The target is the small subunit processome component 20 homolog from Cacopsylla melanoneura.

Target sequence (residues written without a prefix): MCFNWLAALAVKLSADELQSIALSALAPLVREMGTTEEKYADIRQAASEAANYYKKRLGSEVYLKLVATLQQRQDVRKAARKKERAQELIKNPQTAAKRKITKQLKRKEQKKKKMEIIKMKNKHKVK

Starting antibody Fv (heavy chain H: and light chain L:, each numbered sequentially): VH: EVQLQQSGPELVKPGASVKISCKASGYTFTKAFMNWVKQSHGKSLEWIGDINPSNDYASYNQKFKARATLTVDKSSSTAYMELRSLTSEDSAVYYCVKSSSNYGGNTSFAVWGTGTTVTVSS VL: DIVMTQSPASLAVSLGQRATISCRASKSVLFAGTNYLHWYQQKPGQPPKLLIYLASKLESGVPVRFSGSGSGTDFTLNIHPVEEEDVATYYCQHTLNFIATFGSGTKLEIK

Computed backbone of the complex, before any changes:
Amino acid sequence: MCFNWLAALAVKLSADELQSIALSALAPLVREMGTTEEKYADIRQAASEAANYYKKRLGSEVYLKLVATLQQRQDVRKAARKKERAQELIKNPQTAAKRKITKQLKRKEQKKKKMEIIKMKNKHKVK
Amino acid sequence: EVQLQQSGPELVKPGASVKISCKASGYTFTKAFMNWVKQSHGKSLEWIGDINPSNDYASYNQKFKARATLTVDKSSSTAYMELRSLTSEDSAVYYCVKSSSNYGGNTSFAVWGTGTTVTVSS
Amino acid sequence: DIVMTQSPASLAVSLGQRATISCRASKSVLFAGTNYLHWYQQKPGQPPKLLIYLASKLESGVPVRFSGSGSGTDFTLNIHPVEEEDVATYYCQHTLNFIATFGSGTKLEIK
């Protein structure tokens, strides 16, 4: 469902409008395209199809620069979170244990949200 | 006035390739997608693919993806379609078609070229 | 894949009467508030010509006796009153997701 709306923007927006929102629109698509779990293969494909609308409008060169930027931001964010957890383990061992439990619950909720997106995608899918 | 002038008829043998040109005039060539359409026996219309002249990005109907190549030359405002490994089933009229715009949501096929007849015979 | 089904395959109408051509999509072509459905006219020996875009919008230079209606999966092209120059084959087309698929066509003749 939300991938379909991102694709619709690429059909409707002018070149200037598209450029201004492209990084933000591609962020969730690139994130989902990077998953490896077999049970998310359908949503990976849907994300790839939506991203192709942006590639079609922007061209391969601009698209790849935007994807590289997003991957760099993801890598920096991962490194920053890893550093933060390491510092919290030193300062607050009990808080780190609590956060591990919270992370497990958050992963459960993200799986639930991803499954809900798949259900909504199928409901709004145009074929 | 928008015009799409296509190259002349082609008579070719099975297994050969054909490259059809489409010269555009009367609009900014990079502001609309260029499509290609096959019409068999004056009836059946099939979309082959399109190309965005502003960035050279081409997309294809799965049926034609292995055998078709779409290109543009921006300096001459000319689009090309190459179709390889021809069979008798490829005998048809081929059209280049300007989309209405590459934005704004109007994805209709606004202006059709003059058509190029391809005849594949042994 | 979205299959486009036109009916009837051919139609004979008296001058001045109404011609009604139907197009059905196997899946909805309504996307984000827009119907990606278009109508074309093709006279013998000529390329197709755009008549109606986005289900109901009249292309510049097309007579107002042509009109389009419908949404989602079911669409209609109306020609009223039918004139001699309307003898042609009419095609519907969807363009959803930058993929184009045409209907099989409806041939209009004058009785």

All structures and outcomes here come from computation, so they are plausible predictions that no measurement has confirmed.

## Mutant 1: H:Y57Q + L:T34N

H:Y57 in CDR-H2 rests against K55 and K56, while L:T34 in CDR-L1 hydrogen-bonds to K12. Replacing both is predicted to destabilize the complex. The mutant has no reliable pose, so its contacts are unknown. Glutamine may be a poor substitute for a flat ring lying against lysine side chains.

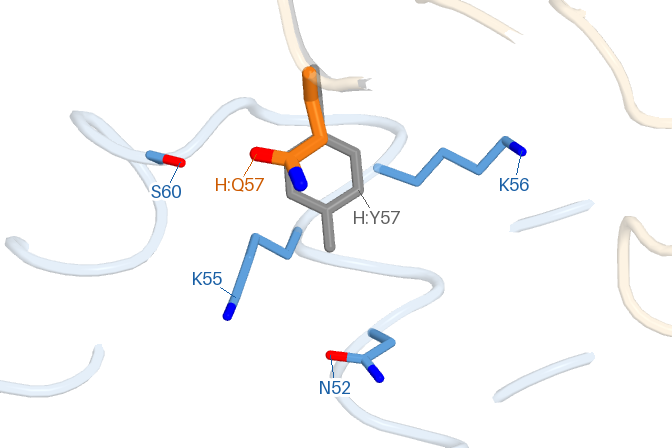
H:Y57Q near K55 and K56, overlaid on the parent's pose, with the old side chain gray, the new one orange and target residues blue. Throughout, dashed lines are the polar contacts of just the one model drawn; the text counts only contacts that most of the models share.

## Mutant 2: L:F31L + L:F98Y

L:F31 in CDR-L1 touches N4 and A8, and L:F98 in CDR-L3 sits against V11, Y53 and K56. The modelled interface improves greatly, and this mutant becomes the parent.

L:L31 contacts only N4. L:Y98 keeps the old ring's partners and gains a backbone hydrogen bond to K56. The smaller leucine may let the light chain settle more comfortably, though the credit cannot be divided between the replacements.

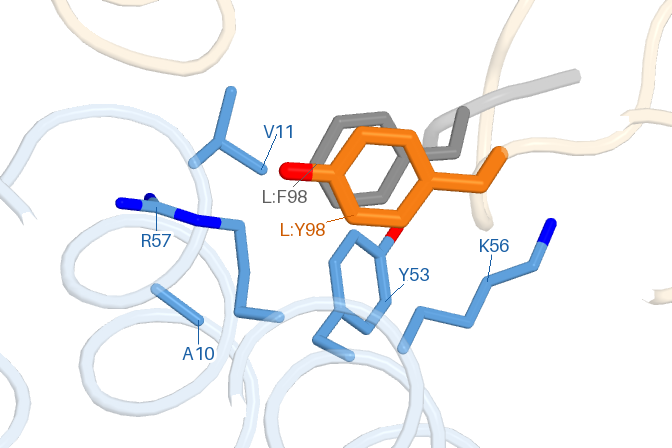
L:F98Y with V11, Y53 and K56.

## Mutant 3: H:Y57L + L:Y98H

Both tyrosines flank K56, with H:Y57 also touching K55 and L:Y98 touching V11 and Y53. This mutant is expected to be a much weaker binder. Its placement is uncertain, but shrinking both side chains plausibly leaves the hydrocarbon stem of K56 less well covered.

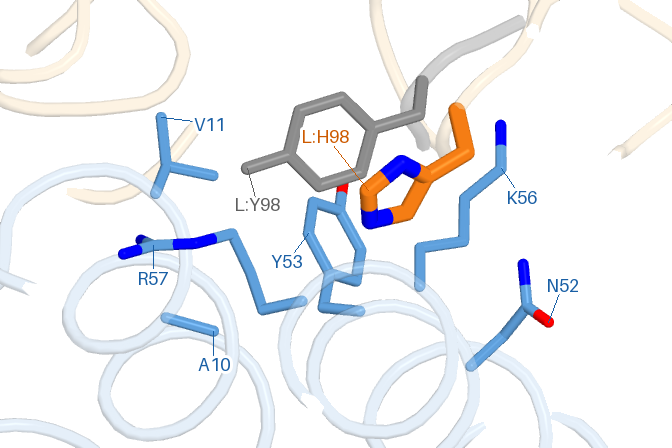
L:Y98H near V11, Y53 and K56, overlaid on the parent's pose.

## Mutant 4: H:Y57L + H:Y103F

H:Y57, beside K55 and K56, again becomes leucine, while H:Y103 in CDR-H3, which lies against L13 and S14, loses its hydroxyl. The pair is predicted to be very harmful, and no dependable pose emerges. Leucine at H:57 is shared with mutant 3 and is the likelier cause.

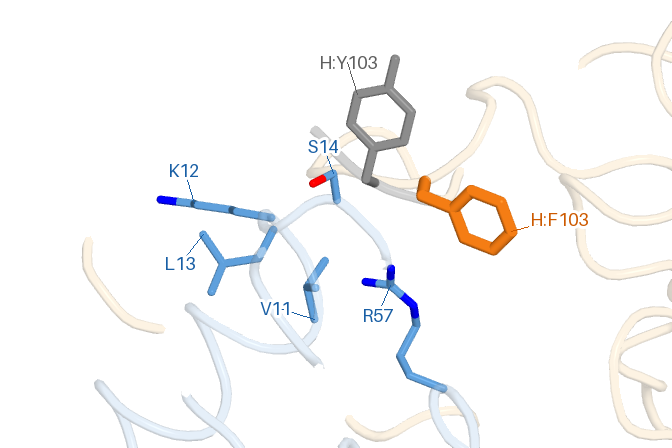
H:Y103F near L13 and S14, overlaid on the parent's pose.

## Mutant 5: H:Y103D + L:L96I

H:Y103 covers the target loop at L13 and S14, whereas L:L96 in CDR-L3 only grazes Y53. The replacements are predicted to stabilize the complex, and both pass into the new parent.

H:D103 touches S14 alone, and L:I96 remains marginal. These contacts do not explain the gain. An acid may suit this lysine-rich target, although no new salt bridge appears.

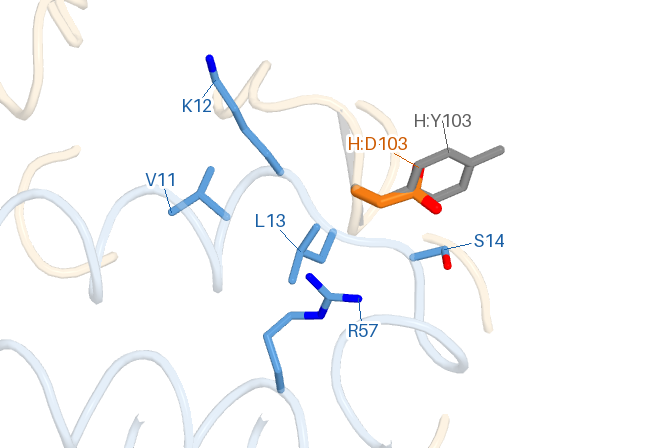
H:Y103D with L13 and S14.

## Mutant 6: H:S59K + L:L31G

H:S59 in CDR-H2 just brushes K56, and L:L31 now nestles against N4, A7 and Y53. The mutant is predicted to bind far worse, with no well-defined pose. Lysine could repel K56, and glycine removes a side chain that spans two target helices. Either might account for the loss.

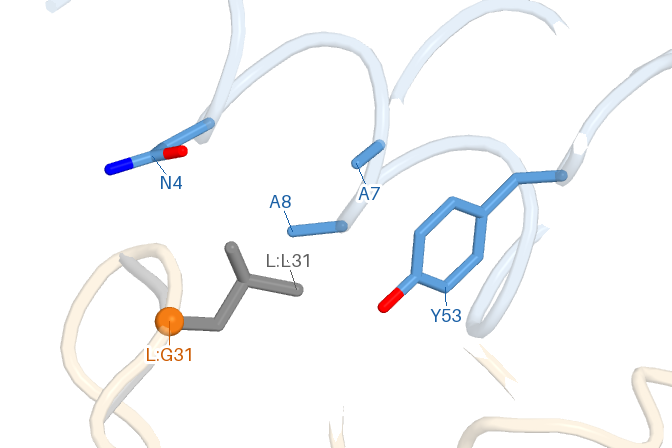
L:L31G near N4, A7 and Y53, overlaid on the parent's pose.

## Mutant 7: H:D50T + L:N97I

H:D50 in CDR-H2 forms a salt bridge with K56. L:N97 in CDR-L3 touches E49 and Y53, hydrogen-bonding to the latter through both backbone and side chain. The modelled interface deteriorates sharply, leaving no trustworthy pose. Threonine cannot balance the lysine's charge and isoleucine has no polar side-chain group, so both probably give up useful anchors.

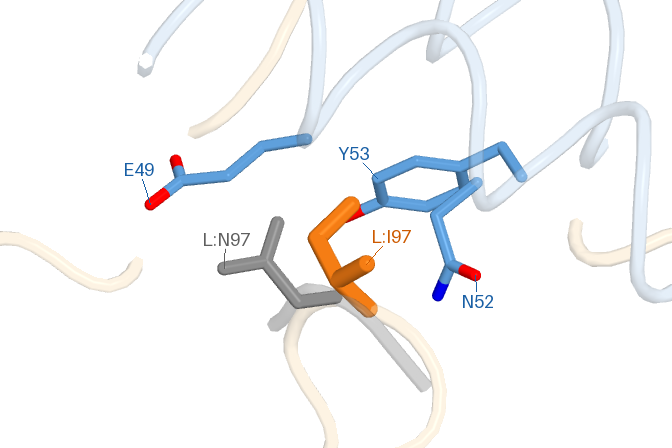
L:N97I near E49 and Y53, overlaid on the parent's pose.

## Mutant 8: H:F33L + L:L31F

H:F33 in CDR-H1 presses on K56, and L:L31 meets N4, A7 and Y53. Exchanging their side chains is predicted to destabilize the complex severely.

H:L33 still touches K56, and L:F31 adds A8 to its partners. Hydrogen bonds appear from H:S59 to K56 and from L:T34 to K12, but the backbone bond between L:Y98 and K56 disappears. The bulkier L:F31 may shift the light chain, or leucine may cover K56 less well than a ring.

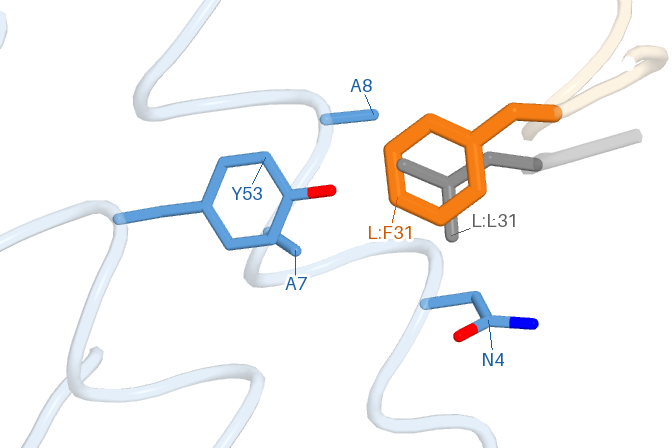
L:L31F with N4, A7, A8 and Y53.

## Mutant 9: L:L31R + L:Y98K

L:L31 contacts N4, A7 and Y53, while L:Y98 lies against V11, Y53 and K56. A far weaker binder is expected, and the mutant cannot be placed with certainty. Positive charges probably fit badly on this largely nonpolar patch, especially beside K56.

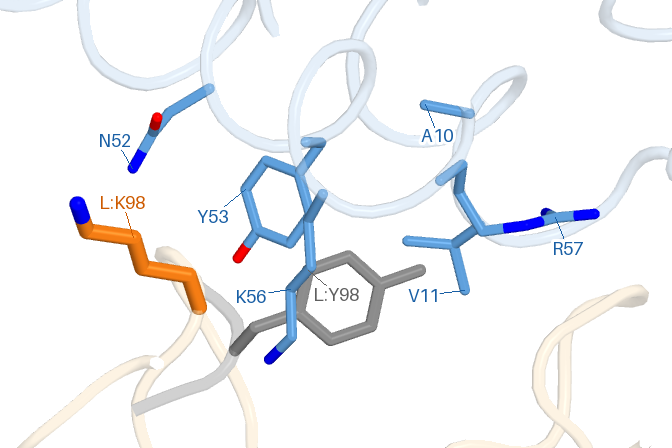
L:Y98K with V11, Y53 and K56.

## Mutant 10: H:N52E + H:N55I

Both CDR-H2 asparagines hydrogen-bond to the backbone of K56. H:N55 also bonds to the R57 backbone and touches L58 and G59. Replacing them is predicted to be highly harmful, and the pose becomes unreliable. A helix end typically exposes backbone carbonyls, and neither new side chain can donate a hydrogen bond to them.

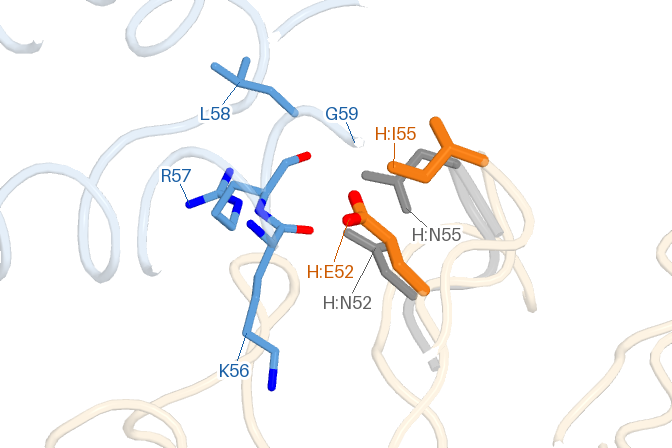
H:N55I and H:N52E near K56, R57, L58 and G59, overlaid on the parent's pose.

## Mutant 11: H:G104F + L:L31F

H:G104 in CDR-H3 makes a backbone-to-backbone hydrogen bond with K12, and L:L31 touches N4, A7 and Y53. The mutant is predicted to bind much worse.

H:F104 leans on R57 instead of bonding to K12. H:N102 loses its backbone bond to R57 and H:D103 leaves S14, suggesting that the ring displaces the loop. As in mutant 8, L:F31 reaches A8 while the L:Y98 backbone bond to K56 is lost.

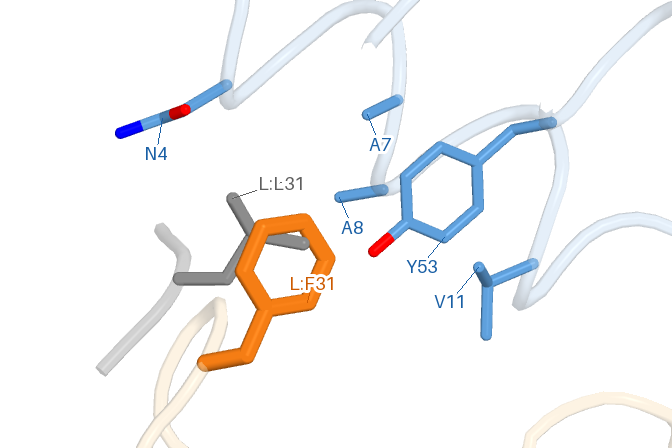
L:L31F with N4, A7, A8, V11 and Y53.

## Mutant 12: H:Y57D + H:D103Y

H:Y57 lies along K55 and K56, and H:D103 touches S14. With tyrosine and aspartate swapped, the modelled interface deteriorates.

H:Y103 regains L13, while H:D57 turns to G59 and hydrogen-bonds to the backbone and side chain of S60. H:S59 gains a bond to K56, but H:N52 loses its own, and H:N55 lets go of R57 and L58. The new bonds apparently fail to compensate for a disturbed CDR-H2, and undoing H:Y103D may also contribute.

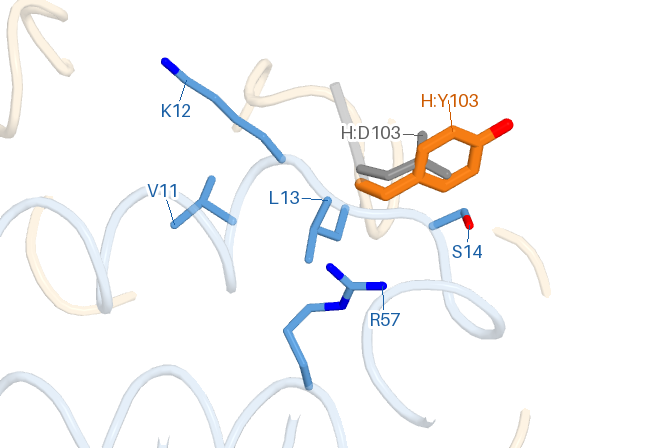
H:D103Y with L13 and S14.

## Mutant 13: H:Y57K + L:Y98L

H:Y57 contacts K55 and K56, and L:Y98 contacts V11, Y53 and K56. The replacements are predicted to destabilize the complex greatly, and no convincing pose results. Both rings are gone, and H:K57 would probably face repulsion from the neighbouring target lysines.

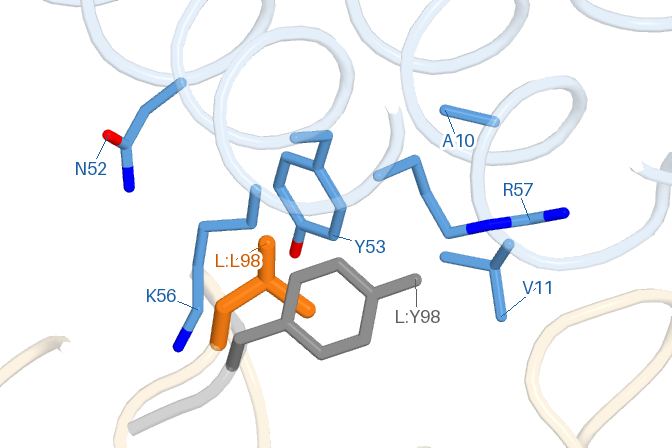
L:Y98L near V11, Y53 and K56, overlaid on the parent's pose.

## Mutant 14: H:N102F + L:Y98A

H:N102 in CDR-H3 hydrogen-bonds to R57 through its backbone. L:Y98 bonds likewise to K56 and packs with V11, Y53 and K56. The pair is predicted to be harmless but brings no clear gain, so the parent stays.

L:A98 loses V11 yet keeps Y53, K56 and the backbone bond. H:F102 rests on R57, and H:N52 gains a bond to that residue's backbone. Hydrogen bonds from H:G104 to K12, H:G105 to V11 and L:N97's side chain to Y53 are lost. The new contacts may offset these losses, and a ring at L:98 is evidently dispensable in this combination.

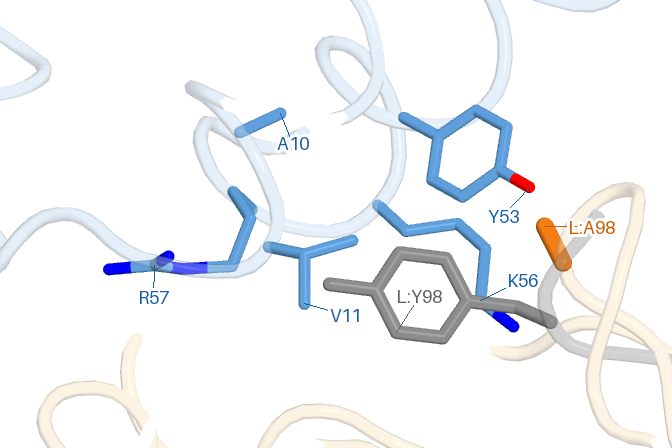
L:Y98A with V11, Y53 and K56.

## Mutant 15: H:N52E + H:Y57D

H:N52 hydrogen-bonds to the K56 backbone, and H:Y57 rests on K55 and K56. This mutant is expected to be a much weaker binder.

H:E52 finds no stable partner, H:D57 again bonds to S60, and H:N55 loses R57, L58 and G59. Even beside a basic stretch, added acids seem unable to replace well-placed hydrogen-bond donors and packing.

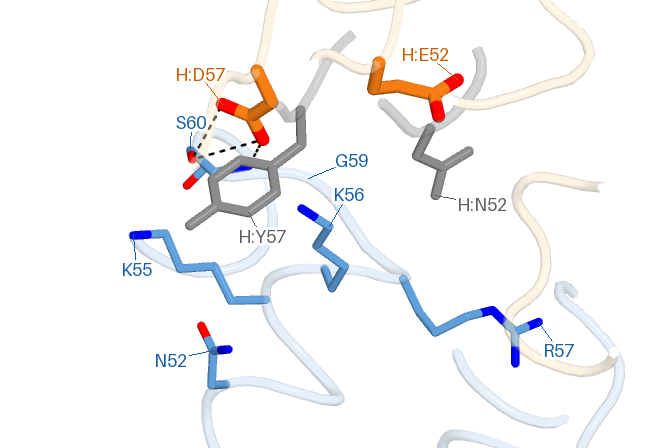
H:Y57D and H:N52E with K55, K56, R57, G59 and S60.

## What the predictions favor

The best design is mutant 5, carrying H:Y103D + L:F31L + L:L96I + L:F98Y. It is predicted to bind far better than the starting antibody, with moderate confidence in its modelled interface.

Final sequence: VH: EVQLQQSGPELVKPGASVKISCKASGYTFTKAFMNWVKQSHGKSLEWIGDINPSNDYASYNQKFKARATLTVDKSSSTAYMELRSLTSEDSAVYYCVKSSSNDGGNTSFAVWGTGTTVTVSS VL: DIVMTQSPASLAVSLGQRATISCRASKSVLLAGTNYLHWYQQKPGQPPKLLIYLASKLESGVPVRFSGSGSGTDFTLNIHPVEEEDVATYYCQHTINYIATFGSGTKLEIK

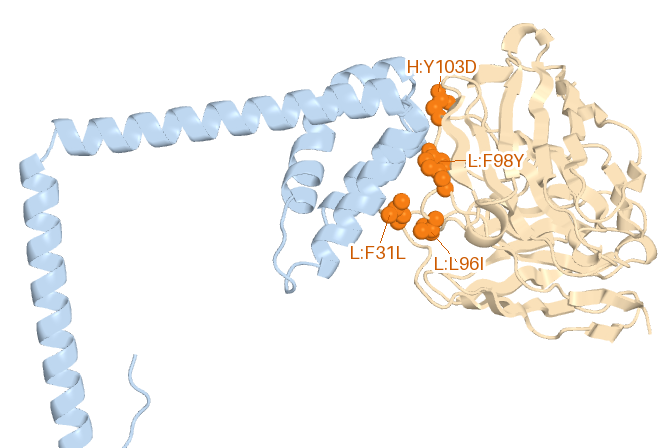
The final complex, with the target pale blue, the binder pale orange and side chains that differ from the start as orange spheres.

Replacements always came in pairs, so preferences at single positions are inferences. The interface centres on K56. The predictions favor an acid at H:50 to meet its charge, rings at H:33 and H:57 to pack against it, and asparagines at H:52 and H:55 to bond to the target backbone. Every mutant lacking H:Y57 is predicted to bind worse.

In CDR-H3, the preferred design keeps H:G104 and H:G105 for backbone bonds to K12 and V11, with aspartate at H:103 beside S14. In the light chain, leucine at L:31 fits N4, A7 and Y53, and asparagine at L:97 bonds to Y53. Tyrosine suits L:98, although alanine is tolerated alongside H:F102.

The predictions argue against positive charges near K55 and K56, bulk at H:104, and phenylalanine, glycine or arginine at L:31. They also disfavor trading the CDR-H2 asparagines or H:Y57 for acids, even where new hydrogen bonds form.